# Tuning a nanobody against a GNAT acetyltransferase

The target is a GNAT family acetyltransferase from Gammaproteobacteria, and the sequence here may cover just one domain of it. The nanobody's site is mostly helical, with neighboring strands and loops, and has small nonpolar side chains interspersed with acidic ones.

Target sequence: MRHSSDIQIIEAGPQHIPVIHAMIDALAAHLQLGHERVATEQDLHNALFGPQPQAEVILAYVDEAATGFALFYNNYSTFRGRCGLHLEDLYVEPTWRAHGIGKRLLSHLAWLTLQRGCSRLEWWVLGEDEKAIAFYEALGATAKEEWQIFRLRGEPLQALADTSLH

Starting nanobody: QVQLVESGGGLVQAGGSLRLSCAASGRTDNIYWMGWFRQAPGKEREFVAVVIFSNDSTDYAHSVKGRFTISRDNAKNTVYLQMNSLKPEDTAVYYCAVVVYRPGEGFFLYWGQGTQVTVSS

Backbone model:
């Protein structure tokens, strides 16, 4: 069993796309979303390393094995005029869970948030995932239950766009 | 513990064709992913083509779609890149990559040493 000090966090480059893609597929399979695969290797390359990057990835390695990743992006708070980071995906290889990999990934993101002059790190969690919620609360995170997530997609998105005068 | 051996690169006139191959050996029990990247001088390495071993699905960079075809030998851990209608902008070192999943350890990424493709106008 390895200690958390054996975990190496690296900031991904284009050469890591193959392993990022593999772990995203593993995450999707774990969440039973395999038939809804929406990201290709080209999509990932464009999103992470294209001319206008939309997201970033950090990887957790133990020796030569990739054991987890975090995909995140910047956001902005108009009331404070400061940036934040949003964690979109956090994956830890199942056999490495409870070895501190998730905490190491989040700790690095917290450090990165402050290094960029940003003031918050935020993410979503399923309301019924009691273990994940407990883990996040132990790190000092606080649920923001006063907000709801609204999403517009597919035909309704197209329909609303069609009413635009552009 | 995985070795990748690329072959098939070389010099070709614009409009010509080349076929690259890449054989994986060593600890290859659970290959998840094999594919090709390329890197031109002064540029970052970019995705070219991939095949997912579990279902043989493929994907291509927009710049090569319709001209390049990735395939695999079902009996071997070998992938091929058929490159047709080559253009000078396809000039690059082409790298094979493999991702292997090892239960209890994680995902391993290995790269070949690269093969030069030069397309003259």
């Amino acid at each position: 069993m390895r200690h958390s000090s054996d975990i190496q966090i690296i900031e991904a480059g284009p050469q890591h796309i193959p392993v990022i893609h593999a772990m995203i597929d593993a995450l999707a399979a774990h969440l039973q979303l395999g038939h809804e695969r929406v990201a290709t290797e080209q999509d990932l390359h464009n999103a992470l390393f294209g001319p206008q990057p939309q997201a970033e990835v950090i990887l957790a390695y133990v020796d030569e094995a990739a054991t987890g990743f975090a995909l995140f992006y910047n956001n902005y708070s108009t009331f404070r005029g400061r940036c934040g980071l949003h964690l979109e995906d956090l994956y830890v290889e199942p056999t490495w869970r409870a070895h501190g990999i998730g905490k190491r990934l989040l700790s690095h993101l917290a450090w990165l948030t402050l290094q960029r002059g940003c003031s918050r790190l935020e993410w979503w969690v399923l309301g019924e995932d009691e273990k994940a919620i407990a883990f996040y609360e132990a790190l000092g995170a606080t649920a923001k239950e006063e907000w709801q997530i609204f999403r517009l997609r597919g035909e309704p998105l197209q329909a609303l766009a069609d009413t635009s005068l552009h | 513990q995985v070795q990748l051996v690329e072959s098939g690169g070389g010099l070709v006139q614009a409009g010509g064709s080349l076929r690259l191959s890449c054989a994986a050996s060593g600890r290859t029990d659970n290959i998840y992913w094999m594919g090709w990247f390329r890197q031109a001088p002064g540029k970052e390495r970019e995705f070219v083509a991939v095949v997912i071993f579990s279902n043989d699905s493929t994907d291509y960079a927009h710049s090569v779609k319709g001209r390049f075809t990735i395939s695999r030998d079902n009996a071997k851990n070998t992938v091929y890149l058929q490159m047709n209608s080559l253009k000078p902008e396809d000039t690059a070192v082409y790298y094979c990559a493999v991702v292997v999943y090892r239960p209890g350890e994680g995902f391993f990424l290995y790269w070949g040493q690269g093969t030069q493709v030069t397309v003259s106008s």

Every structure and binding outcome below is a computational prediction, and none comes from an assay. Residues are numbered sequentially along each chain, without an antibody numbering scheme.

At the start, the binder's CDR3 loop covers the target helix running through Pro18, Val19 and Ala22, and reaches Ala66, Glu93 and Trp96. CDR1 meets the same helix and target Glu41, while CDR2 and part of the framework lie against target Thr40 to Gln42. Each variant adds one mutation to the reference, meaning the best design so far, and is compared with it.

## 1. What does F107L do in CDR3?

Result: Predicted affinity falls sharply, and the starting design remains the reference.

Binder Phe107 rests on target Val19, Ala22, Met23 and Ala26, with a backbone-to-backbone hydrogen bond to Ala66. Leucine keeps that bond but no longer reaches Val19 or Ala26, and binder Tyr101 stops packing against target Glu93. The broad aromatic ring probably fills this nonpolar patch in a way leucine cannot.

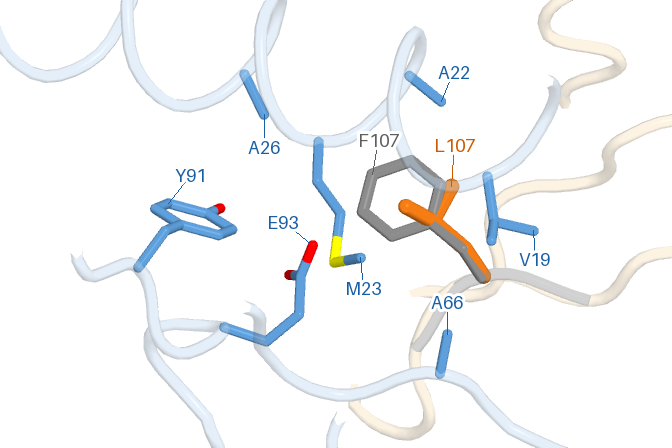
F107L, with the old side chain in gray, the new one in orange, and target residues including Val19, Ala22, Met23 and Ala26 in blue. Only one of the repeated predictions is pictured each time, with dashes for its possible hydrogen bonds; the text goes by what most predictions agree on, which may be fewer bonds.

## 2. How does G106S fare next door?

Result: Predicted affinity is about the same, so glycine stays.

Binder Gly106 only grazes target Ala65 and Ala66. Serine adds a hydrogen bond to the Ala66 backbone. A small side chain evidently fits, but its new bond may only repay the cost of taking a hydroxyl out of water.

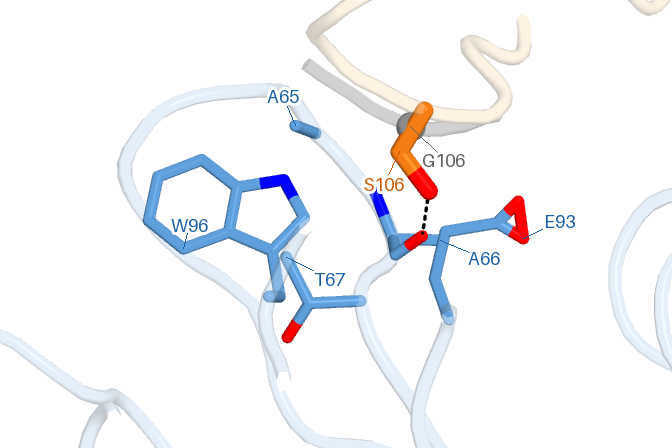
G106S beside target Ala65, Ala66 and Trp96.

## 3. What happens with S54R in CDR2?

Result: Predicted affinity rises, and this variant becomes the reference.

Binder Ser54 has no lasting contact with the target. Arginine reaches across to form a salt bridge with target Asp25 and lies against Ala29. Its length and positive charge likely turn an idle position into a partner for this acidic part of the helix.

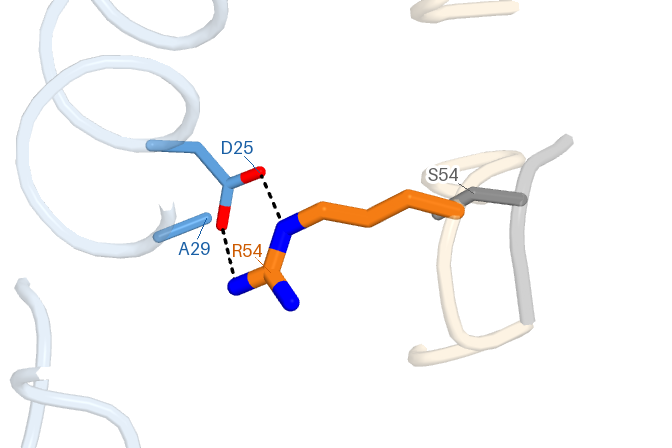
S54R with target Asp25 and Ala29.

## 4. Does E105V change the picture?

Result: There is little change in predicted affinity, and the reference keeps Glu105.

This CDR3 residue hydrogen-bonds to target Trp96 through its backbone, which valine does too. Binder Gly104 also gains a backbone hydrogen bond to target Thr95, to no clear benefit. A contact made by the main chain would explain why such different side chains fare alike.

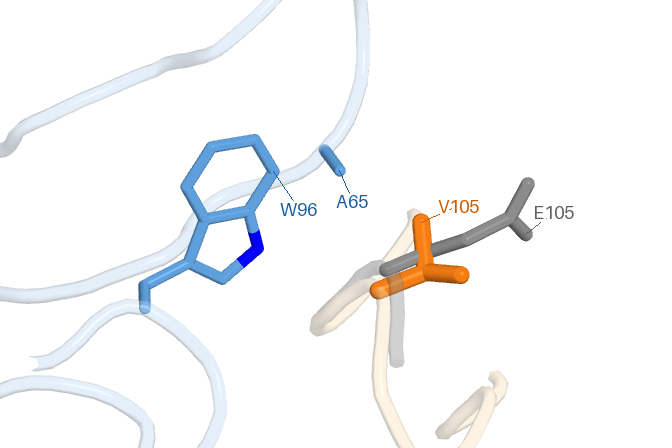
E105V near target Ala65 and Trp96.

## 5. What does Y32N do in CDR1?

Result: Predicted affinity holds roughly steady, and Tyr32 is retained.

The binder's tyrosine lies across target Ala22, Asp25 and Ala26, whereas asparagine touches only Ala22. The ring's wider footprint seems to add little, so a visible contact is not necessarily an important one.

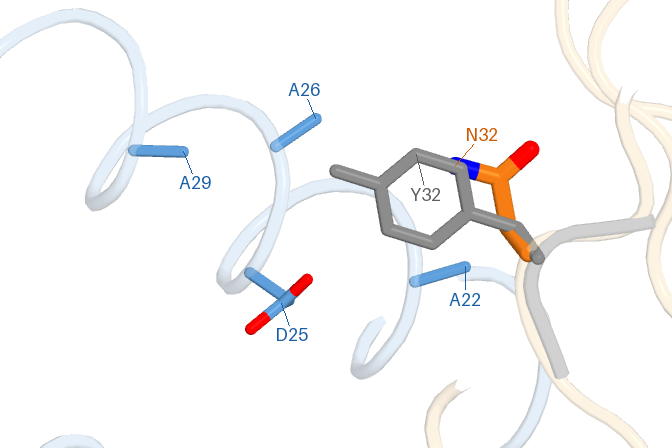
Y32N facing target Ala22, Asp25 and Ala26.

## 6. How does the interface respond to V99F?

Result: Predicted affinity falls steeply, and the mutation is dropped.

Val99, in the binder's CDR3, nestles against target Pro18, Val19 and Ala22. The phenylalanine variant cannot be placed reliably on the target, so there are no new contacts to interpret. A plausible reading is that valine already fills the space and a ring would crowd the helix.

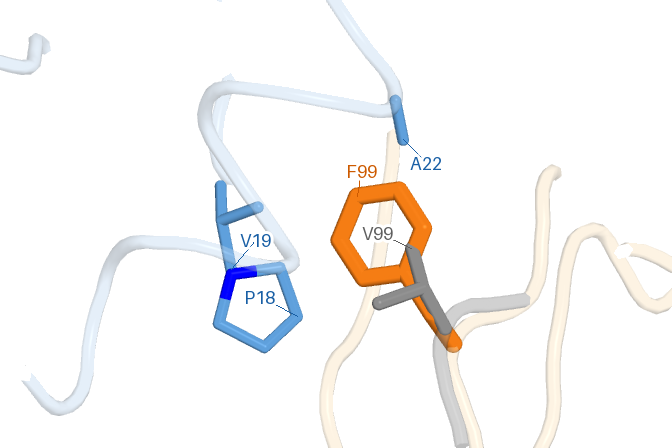
V99F with target Pro18, Val19 and Ala22.

## 7. What comes of Y101R?

Result: The mutation raises predicted affinity and joins S54R in the reference.

In CDR3, Tyr101 leans on target Glu93 and hydrogen-bonds to it. Arginine replaces those contacts with a salt bridge. The carboxylate probably favors a positively charged partner over a neutral hydroxyl, echoing the pairing at target Asp25.

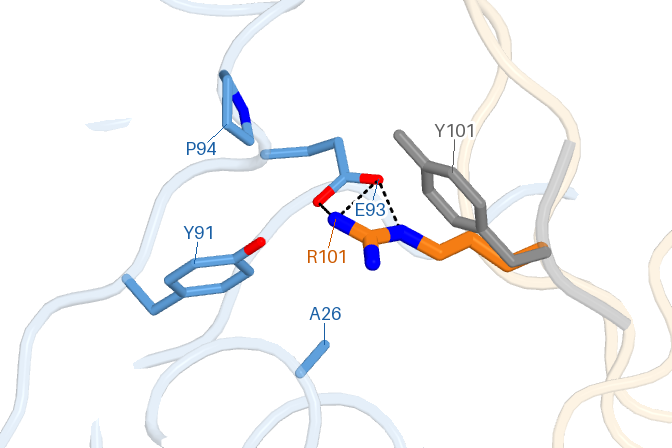
Y101R among target Tyr91, Glu93 and Pro94.

## 8. What does arginine do in G106R?

Result: Predicted affinity falls a long way, so Gly106 remains.

The binder's glycine sits just within reach of target Ala65, Ala66 and Trp96. With arginine, no dependable binding arrangement emerges, which leaves the cause uncertain. Since serine is tolerated here, the much longer side chain may simply lack room.

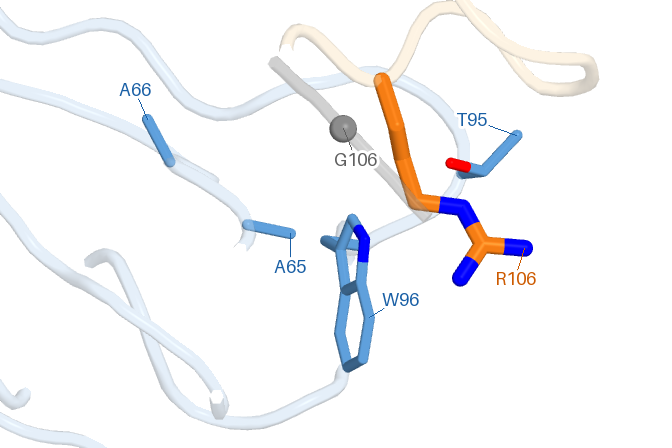
G106R near target Ala65, Ala66, Thr95 and Trp96.

## 9. How does R54T compare?

Result: Predicted affinity falls, and the reference keeps Arg54.

Threonine gives up the salt bridge to target Asp25 and the contact with Ala29. Elsewhere, binder Tyr32, Trp33 and Ile52 lose some packing against that helix, although binder His62 picks up target Gln42. Serine and threonine both fall short of the target, supporting the idea that this position benefits from reach and charge.

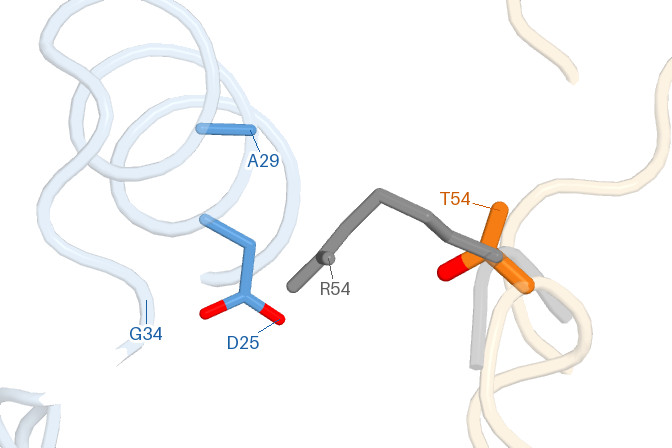
R54T opposite target Asp25 and Ala29.

## 10. What follows from swapping rings with W33Y?

Result: Predicted affinity rises, and Tyr33 is carried forward in the new reference.

Trp33, in CDR1, touches target Pro18, His21, Ala22 and Glu41, hydrogen-bonding to His21 and Glu41. Tyrosine keeps all of this except the Ala22 contact and the bond to His21. Binder Ile52 also loses its packing against target Asp25, and binder Asp59 its bond to the Glu41 backbone.

These losses do not explain the improvement. Perhaps a smaller side chain sits more comfortably here.

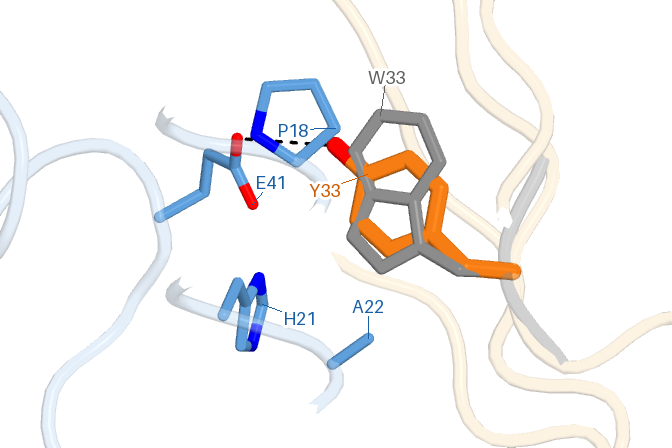
W33Y with target Pro18, His21, Ala22 and Glu41.

## 11. What is the effect of I52Y in CDR2?

Result: With tyrosine, predicted affinity falls, so Ile52 stays.

The isoleucine only brushes target Asp25, while tyrosine settles against His21. Binder Phe47 gains contact with target Gln42, and binder Asp59 bonds to the Glu41 backbone again. However, binder Arg54 loses target Ala29, and binder Val99 loses target Val19. The ring may shift the nanobody away from more valuable packing along the helix.

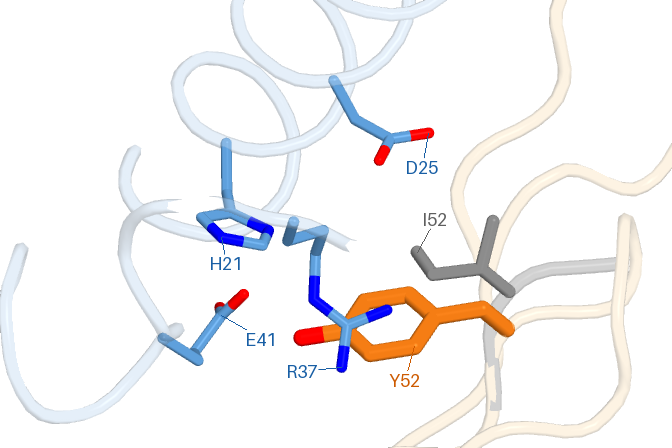
I52Y near target His21, Asp25 and Glu41.

## 12. What does removing a charge with D59N do?

Result: Predicted affinity hardly moves, and the reference is unchanged.

Aspartate and asparagine at this CDR2 position both rest against target Thr40, and the variant adds contact between binder Phe47 and target Gln42. Removing a negative charge near target Glu41 might seem helpful, but that charge appears to matter little.

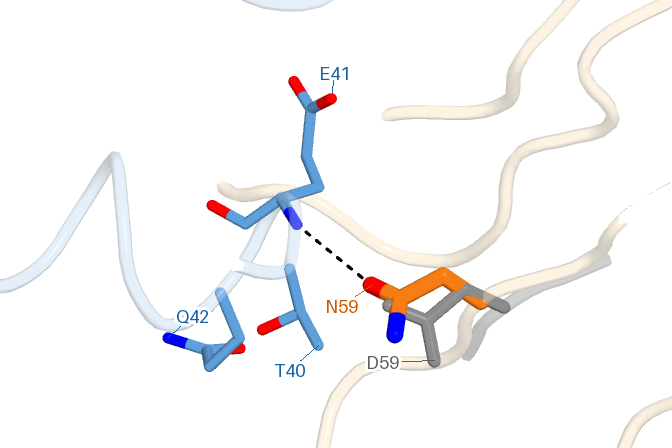
D59N beside target Thr40, Glu41 and Gln42.

## 13. How does a side chain without a ring fare in Y33L?

Result: The variant about matches the reference in predicted affinity, and Tyr33 stays.

Leucine keeps target His21 and picks up Ala22, but loses Pro18 and Glu41, hydrogen bond included. New packing by binder Phe47, Val50 and Ile52 may compensate. Neither the ring nor its hydrogen bond looks essential, which fits the idea that tyrosine's advantage lies in being smaller than tryptophan.

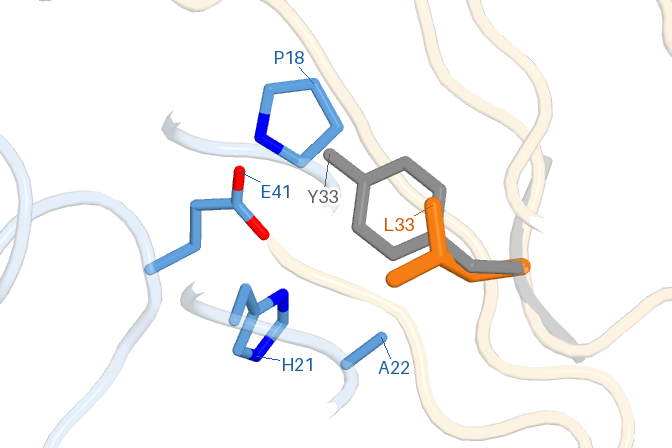
Y33L with target Pro18, His21, Ala22 and Glu41.

## 14. What changes with Y32T?

Result: Predicted affinity is essentially level, and the mutation is not adopted.

In the current reference, binder Tyr32 covers target Ala22, Asp25 and Ala26 and hydrogen-bonds to Asp25 and the Ala26 backbone. Threonine merely skims Ala22, while binder Val50 and Asp59 gain contacts with target Glu41, and Ile52 with target His21. As with asparagine, the ring seems dispensable, possibly helped here by those adjustments.

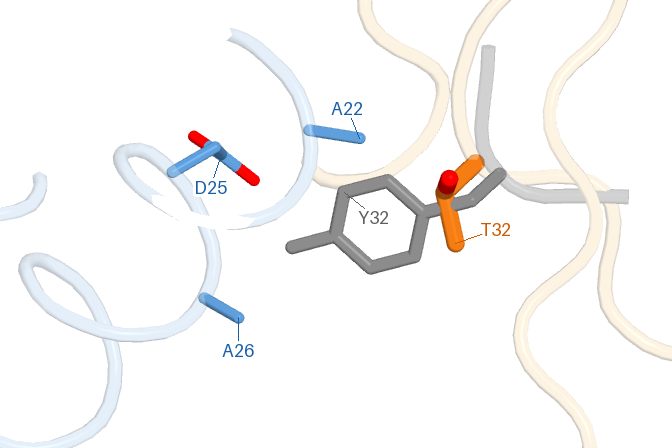
Y32T facing target Ala22, Asp25 and Ala26.

## 15. Does the longer amide of D59Q make a difference?

Result: No clear shift in predicted affinity appears, so Asp59 remains.

Glutamine preserves the binder's contact with target Thr40 and adds a hydrogen bond to the Glu41 backbone. That bond comes and goes among variants without tracking their outcomes, suggesting that it is worth little.

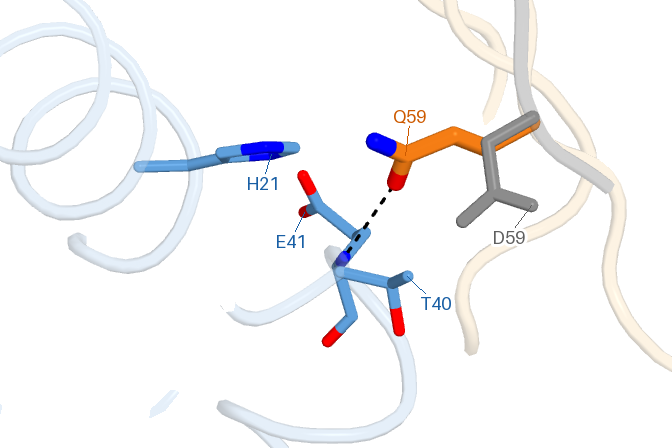
D59Q near target His21, Thr40 and Glu41.

## 16. How does CDR3 respond to G106D?

Result: Predicted affinity falls heavily, and the reference keeps glycine.

Where binder Gly106 makes only glancing contact, aspartate presses against target Ala65 and Trp96 and hydrogen-bonds to Trp96. Binder Asp59 regains its bond to the Glu41 backbone, but the backbone bond from binder Glu105 to Trp96 disappears.

Aspartate may push the loop out of place, and its charge may suit this acidic surface poorly. Limited room is the simplest explanation covering serine, arginine and aspartate together.

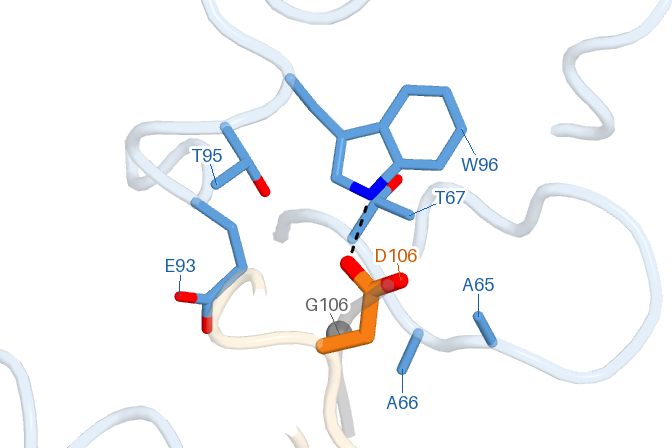
G106D among target Ala65, Ala66, Glu93 and Trp96.

## The resulting design

The best design carries S54R, Y101R and W33Y. Its predicted affinity is far above that of the starting nanobody, and its interface is modelled with confidence.

Final nanobody: QVQLVESGGGLVQAGGSLRLSCAASGRTDNIYYMGWFRQAPGKEREFVAVVIFRNDSTDYAHSVKGRFTISRDNAKNTVYLQMNSLKPEDTAVYYCAVVVRRPGEGFFLYWGQGTQVTVSS

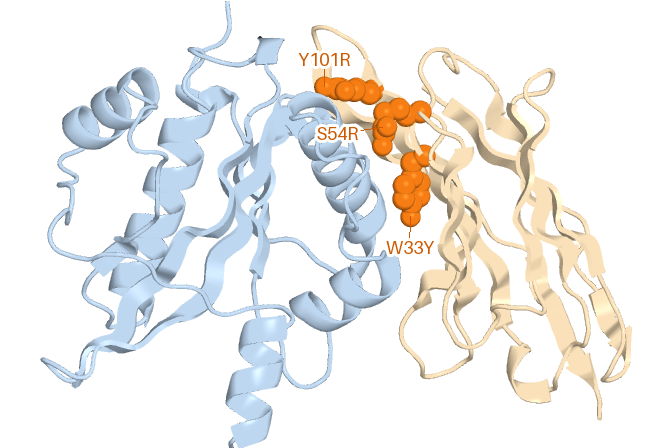
The whole final complex, with the target in pale blue, the binder in pale orange, and the side chains from W33Y, S54R and Y101R as orange spheres.

## What this target wants from a binder

The predictions favor a closely fitted nonpolar core on the target helix from Pro18 to Ala26, with a broad phenylalanine at binder position 107 and a compact valine at 99. Around it, they favor long, positive side chains that reach the target's acids: Arg54 for Asp25 and Arg101 for Glu93. At binder position 33, tyrosine is preferred to tryptophan, and leucine does about as well as tyrosine.

Binder positions 32, 59 and 105 accept the replacements tried with little predicted effect. Binder Phe37, Phe47, Ala97, Phe108, Leu109 and Trp111 also touch the target, but their importance is untested.

The changes to avoid, by these predictions, are shrinking Phe107 to leucine, shortening Arg54, adding an aromatic ring at 99 or 52, and placing a larger, charged residue at 106, where glycine or serine fits.